A minibinder and its variants against CbpM

The starting design is an 83-residue, three-helix minibinder that lies against the helices of the chaperone modulatory protein CbpM from Skermanella.

Target sequence: MMALEQVLAAVGRVDRQDLTLWIERRWVRPHHEGGGYVFTELDVARVTLICEMRHDLAIDDEAMPVVLGLMDQLYGMRRRVRHLVDAVSAQPEEVRRAIAAELKRQAAED

Starting design: MFEKLKRTAQKLVRFMYLQFIEDANEEDSPHKESWLEKAKELFEEASSILESLDGSNSIRDIIRVVKEFSDGFSQIYINELFN

Computed backbone of the complex, before any changes:
């Protein structure tokens, strides 16, 4: 867990003004505790990725929310897959096997 | 451009791995330890491949590693249906 000042030192390619703006734009969403932000290791990795895309791939402020939005949609789809798998796994074995067999059949048709 | 894209891919792969870890740790599943172990192996493999790529490789090689890595996370969950 890192405070904002620790993130600035650790990442090195972002200043306070930019990081504060990215939080306001919800490009990174650290937890807020006791009047300060707390960054998880995942939050720091997201800040680092935004820095890399901005500086090295020249993704500007207009394009960045599109890229991050697509990444968030992909993550959301992965979570929905997880939930579907959980729901299927909670079914009787006969039902689970029928679904698994159909999934194999559909994959073979590709 | 190759080296810049490679560095971004390394950061993206690490970000996706940490997302998976956080997501898996929020679940109360008897399979959590297996998921985390498989995710770690997947991350280490992808990281090793990316590190080995250089200017003699194409940008498509970088993209392929990232795509296969990303697909691998969904496959960890899907594989439960076949066991």
């Amino acid at each position: 867990m890192m405070a904002l000042e620790q993130v600035l030192a650790a990442v090195g390619r972002v200043d306070r003004q930019d990081l504060t703006l990215w939080i306001e734009r919800r490009w990174v969403r650290p937890h807020h505790e006791g009047g300060g932000y707390v960054f998880t290791e995942l939050d720091v990795a997201r800040v680092t990725l935004i820095c890399e895309m901005r500086h090295d791939l020249a993704i500007d402020d207009e394009a960045m929310p599109v890229v991050l939005g697509l990444m968030d949609q992909l993550y959301g789809m992965r979570r929905r897959v997880r939930h579907l798998v959980d729901a299927v796994s909670a079914q009787p074995e006969e039902v689970r096997r029928a679904i698994a067999a159909e999934l194999k059949r559909q994959a073979a048709e590709d | 451009m190759f080296e810049k894209l490679k560095r971004t891919a390394q950061k993206l792969v690490r970000f996706m791995y940490l997302q998976f870890i956080e997501d898996a740790n929020e679940e109360d599943s008897p399979h959590k330890e297996s998921w985390l172990e498989k995710a770690k192996e997947l991350f280490e493999e992808a990281s090793s491949i990316l590190e080995s790529l250089d200017g003699s490789n194409s940008i498509r090689d970088i993209i392929r590693v990232v795509k296969e890595f990303s697909d691998g996370f969904s496959q960890i969950y899907i594989n439960e249906l076949f066991n």

All structures and effects here are computed predictions, plausible but untested by experiment.

The binder's first helix sets L12, F15 and L18 against a largely nonpolar patch around target L42 and L49. Further along, its D23 and E26 form salt bridges with target R79. The second helix rests W35 on target R82, and the third runs from target R78 to K104. Each variant is made from the baseline, the best design so far, and compared with it. Swap positions always refer to the binder.

Swapping R to F at position 7 is predicted to be neutral. The arginine forms salt bridges with target E52 and D56, whereas phenylalanine only grazes E52. Those bridges seem to add little, as is common for charges near water.

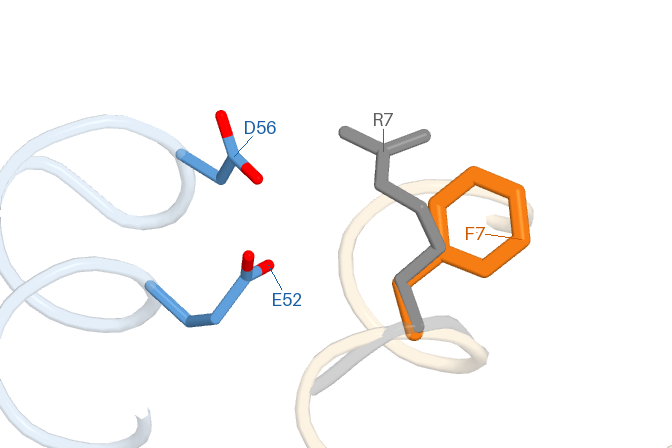
R to F at position 7 beside target E52 and D56, with the old side chain gray, the new one orange and target residues blue. Each close-up shows one of several predicted models, with close polar atoms joined by dashes; the discussion ignores those that don't recur across predictions.

With F to Y at position 73, expected affinity is about unchanged. The ring largely loses its contact with target R78, while binder E27 gains one with target R82. The starting design remains the baseline.

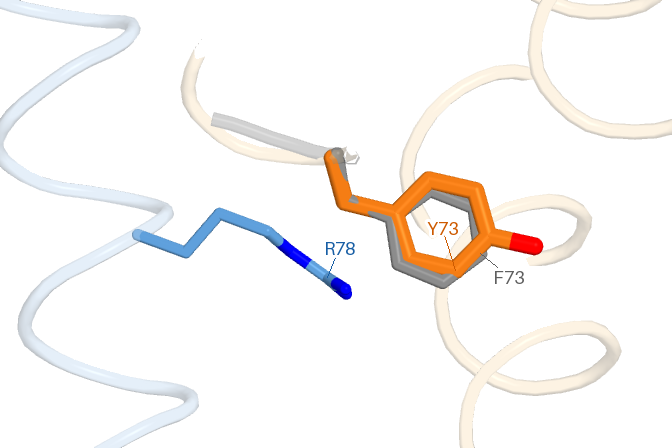
F to Y at position 73, with target R78.

Changing E to S at position 27 gives a large predicted gain. The glutamate, in the loop after the first helix, sits close to the like charge of target D86. Serine instead hydrogen-bonds to D86 and rests on target R82, and new backbone hydrogen bonds link binder D23 and S70 to target R82 and R78, respectively. Trading repulsion for a hydrogen bond probably lets the region settle closer. This variant becomes the baseline.

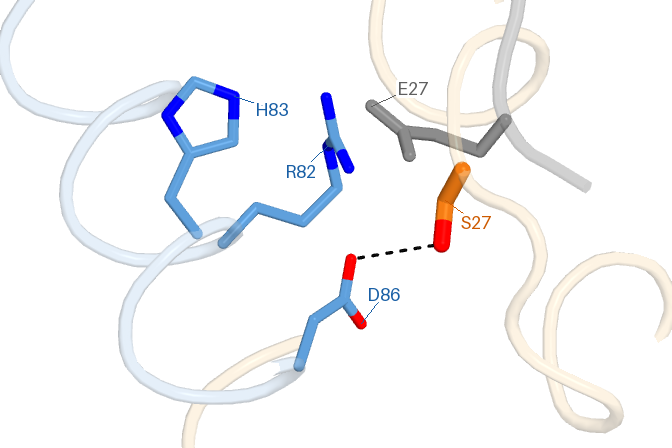
E to S at position 27, with target R82, H83 and D86.

Q to S at position 19, with S to E at position 74, is expected to reduce affinity sharply. The shorter S19 keeps contact with target Y75 but no longer reaches L42. Binder E74 only skims target R78 despite their opposite charges, and binder I78 leaves target V81. Lost packing may be responsible, but neither swap is tested alone.

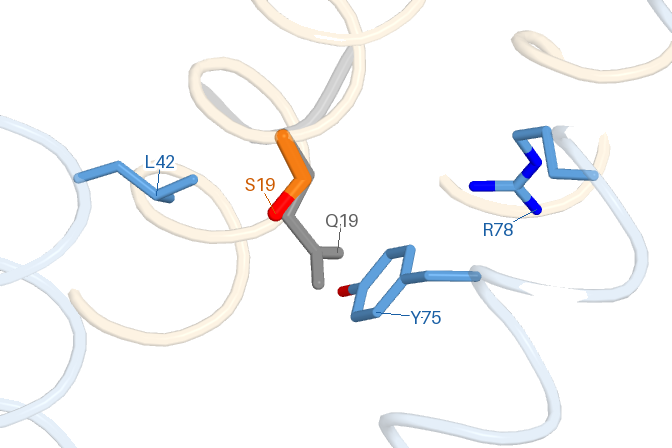
Q to S at position 19, with target L42, Y75 and R78.

For F to E at position 15 plus S to Y at position 27, the predicted effect is strongly negative. The binder can no longer be placed reliably, so its new contacts are unknown. In the baseline, F15 nestles among target L42, A45, R46, L49 and M71. A charge is probably costly in that mostly hydrophobic site, though replacing the loop serine may also contribute.

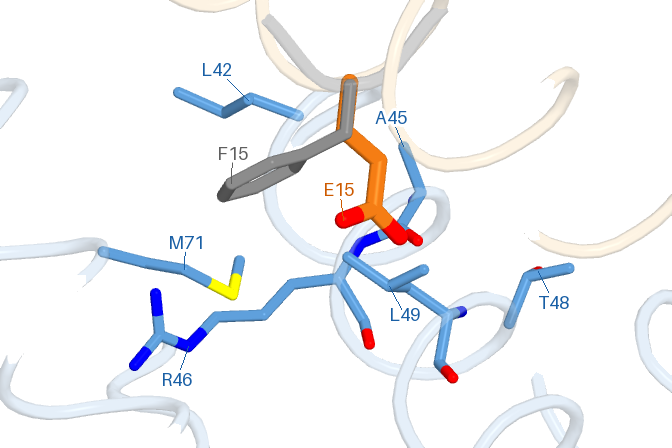
F to E at position 15, overlaid on the baseline pose, with target L42, A45, R46, L49 and M71.

Pairing K to E at position 4 with D to H at position 23 brings a predicted loss. Binder E4 still touches target D56, now with a like charge. Histidine keeps the aspartate's packing and hydrogen-bonds to target R82, but gives up the salt bridges to R79 and R82. Binder S27 also loses its hold on target R82 and D86. Either charge change could matter.

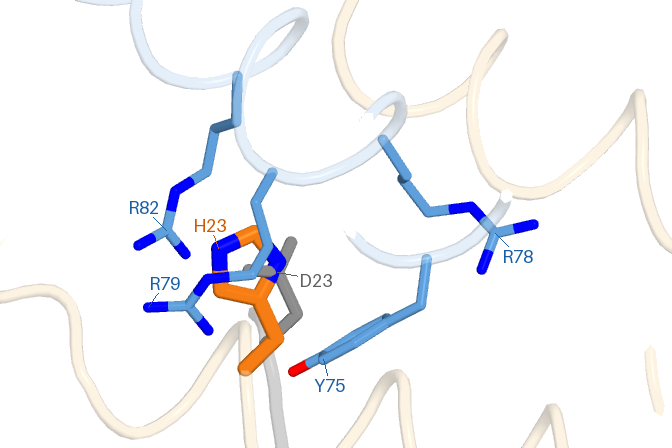
D to H at position 23, with target Y75, R78, R79 and R82.

The swap of S to Q at position 27 is predicted to be deleterious. Glutamine makes no hydrogen bond to target D86 and hardly meets R82, and the backbone hydrogen bond between binder D23 and target R82 disappears. Polarity alone seems insufficient here, and the side chain probably also needs to be short.

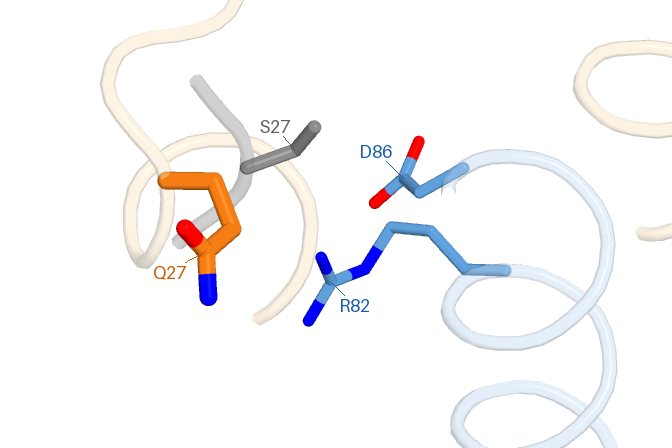
S to Q at position 27, with target R82 and D86.

Changing D to E at position 23 is expected to reduce affinity. The charge is the same, but the longer side chain pairs with target R78 instead of R79 and R82, and binder S70 loses its hydrogen bonds to target R78. Exactly where the carboxylate sits among these arginines appears to matter.

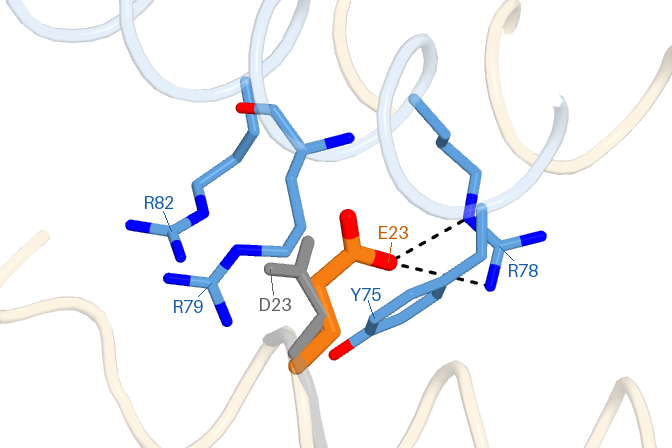
D to E at position 23, with target Y75, R78, R79 and R82.

For S to T at position 74, the predicted effect is positive. In the third helix, serine only brushes target R78, whereas threonine hydrogen-bonds to it and packs against V81. Binder F82 also gains contact with target K104. Threonine keeps a hydroxyl and adds a methyl group, which plausibly suits a spot between a polar and a nonpolar neighbor. T74 joins S27 in the baseline.

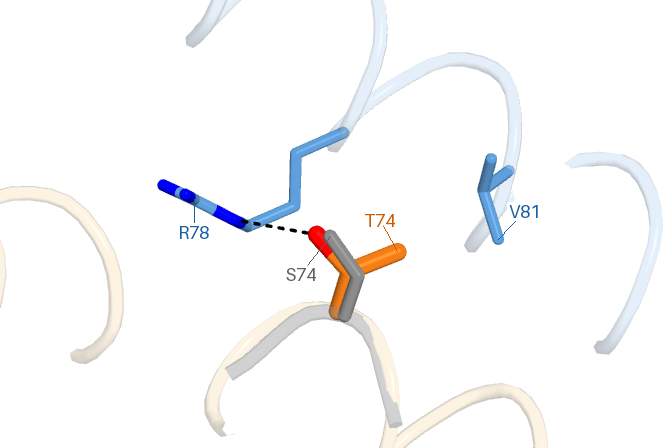
S to T at position 74, with target R78 and V81.

Combining I to K at position 78 with L to Y at position 81 produces a large predicted loss. Lysine still lies on target V81, and tyrosine keeps target V85 and V88 while adding hydrogen bonds to S89. However, the backbone bond to target R96 goes, binder E80 leaves target V85, and binder F82 leaves target A100 and K104. More polar groups may unsettle this hydrophobic stretch.

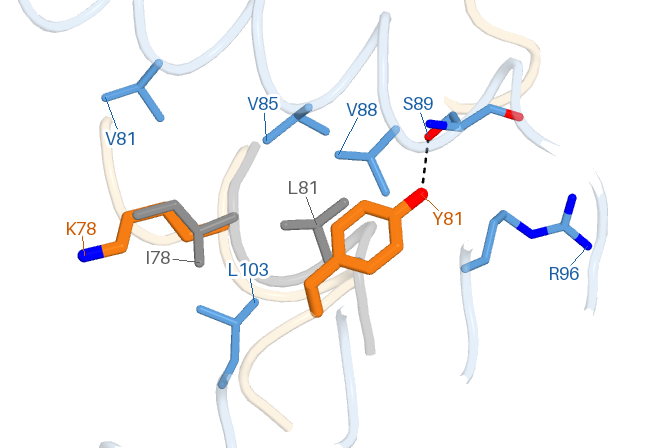
L to Y at position 81 and I to K at position 78, with target V81, V85, V88 and S89.

A to D at position 24, with E to D at position 80, is predicted to be strongly deleterious. The alanine lightly touches target R82 and the glutamate lies on V85, but neither aspartate makes a lasting contact. Binder D23 also shifts from target R82 toward R78, which may explain part of the loss.

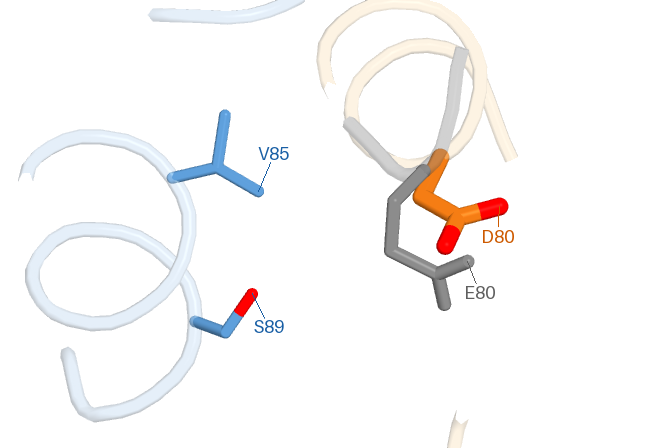
E to D at position 80, with target V85 and S89.

Together, F to E at position 20 and N to Y at position 83 are expected to reduce affinity greatly. Glutamate turns a faint contact with target R78 into a salt bridge, but binder D23 loses its packing on target Y75 and R82 and its backbone bond with R82. At the binder's tail, the backbone bond from position 83 to target R96 also goes. The new salt bridge apparently cannot offset these changes.

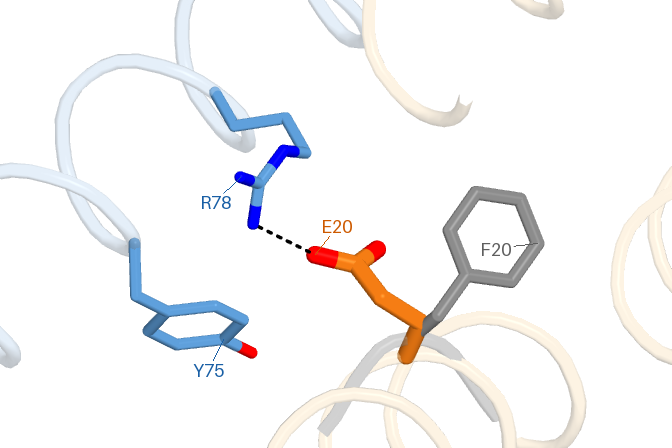
F to E at position 20, with target Y75 and R78.

The predicted effect of L to M at position 18 with F to G at position 82 is negative. Methionine keeps target E41 and L42 and adds A45, but glycine has no side chain to cover target A100, L103 and K104. Binder R14, I78 and L81 lose interactions too. Removing the ring is a plausible cause, though the swaps are not separated.

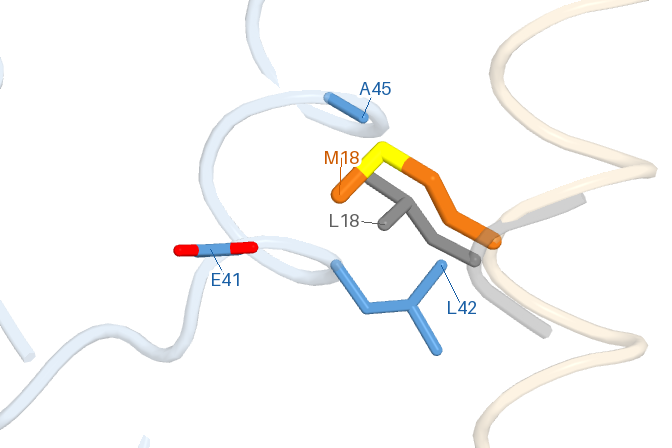
L to M at position 18, with target E41, L42 and A45.

Swapping D to I at position 23 and L to F at position 81 gives a large predicted loss. Both touch more of the target, with isoleucine adding R78 and phenylalanine adding A100 and L103. Yet position 23 loses its salt bridges, and binder F73, Y77 and I78 lose packing around target R78 and V81. Extra nonpolar contact seems a poor substitute.

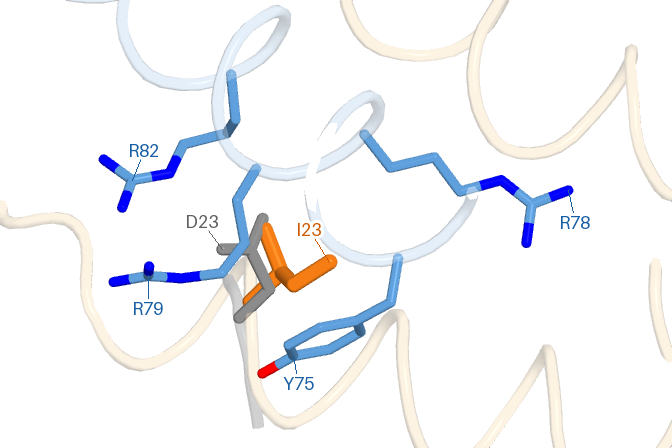
D to I at position 23, with target Y75, R78, R79 and R82.

S to I at position 27 is predicted to be deleterious. Isoleucine still leans on target R82, but its side chain cannot hydrogen-bond to D86. As with glutamine, binder D23 loses its backbone bond with target R82. This again suggests that serine's small size and hydroxyl suit the loop.

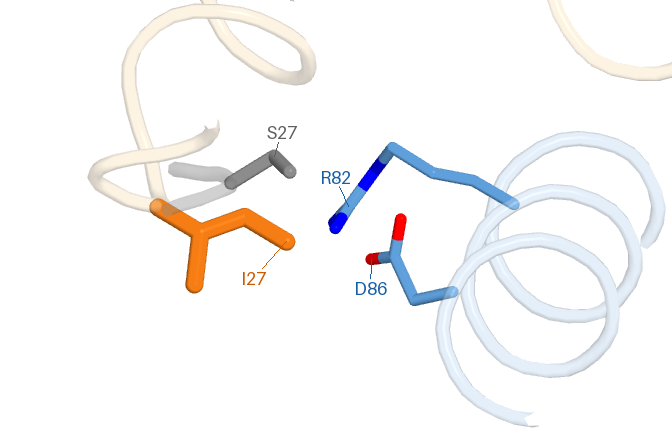
S to I at position 27, with target R82 and D86.

Changing W to Y at position 35 has little predicted effect, and the baseline stands. Packing against target R82 gives way to a hydrogen bond with D86, while binder E80 slips off target V85. These changes may roughly cancel.

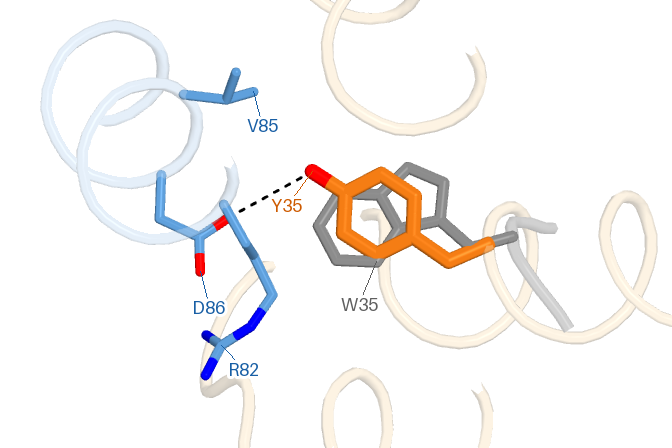
W to Y at position 35, with target R82, V85 and D86.

L to V at position 5, with F to L at position 73, is expected to enhance affinity. Valine has less contact with target L57 than leucine does, and binder L73 lies against target R78 as the phenylalanine does. The contacts do not explain the gain, and neither swap can be credited alone. Both are kept.

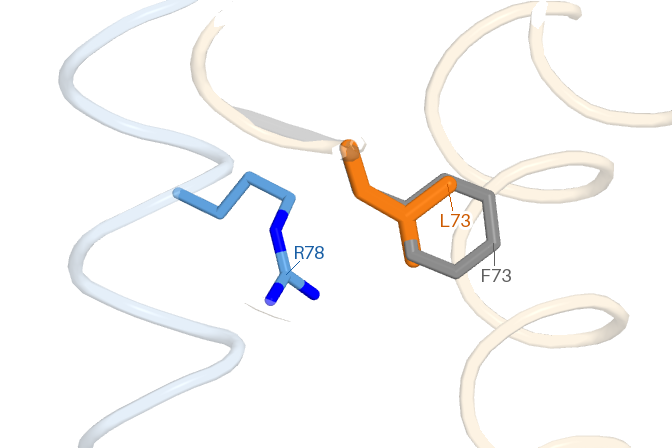
F to L at position 73, with target R78.

The best design overall carries V5, S27, L73 and T74. It shows a large predicted gain over the start, and its interface is modelled with confidence.

Final design: MFEKVKRTAQKLVRFMYLQFIEDANESDSPHKESWLEKAKELFEEASSILESLDGSNSIRDIIRVVKEFSDGLTQIYINELFN

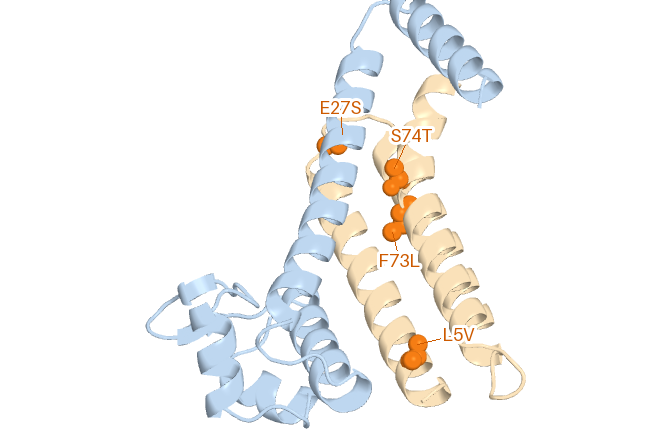
The final complex, with the target pale blue, the binder pale orange and side chains that differ from the start as orange spheres.

Against this target, the predictions favor two hydrophobic patches with a precisely fitted polar region between them. Binder L12, F15 and L18 cover the surface around target L42 and L49, while binder I78, L81 and F82 cover target V81, V85, V88, A100 and L103. Adding charge or stripping away bulk in these patches looks unfavorable, though that evidence comes from paired swaps.

In between, the predictions favor a short acid at position 23 for target R79 and R82, a small hydroxyl side chain at 27 for target D86, and threonine at 74 for target R78 and V81. The smaller nonpolar residues at 5 and 73 are favored as a pair. The predictions argue against an acid or a bulky residue at 27, a longer acid at 23, and swaps that draw binder D23 away from target R82, even when they add a salt bridge elsewhere.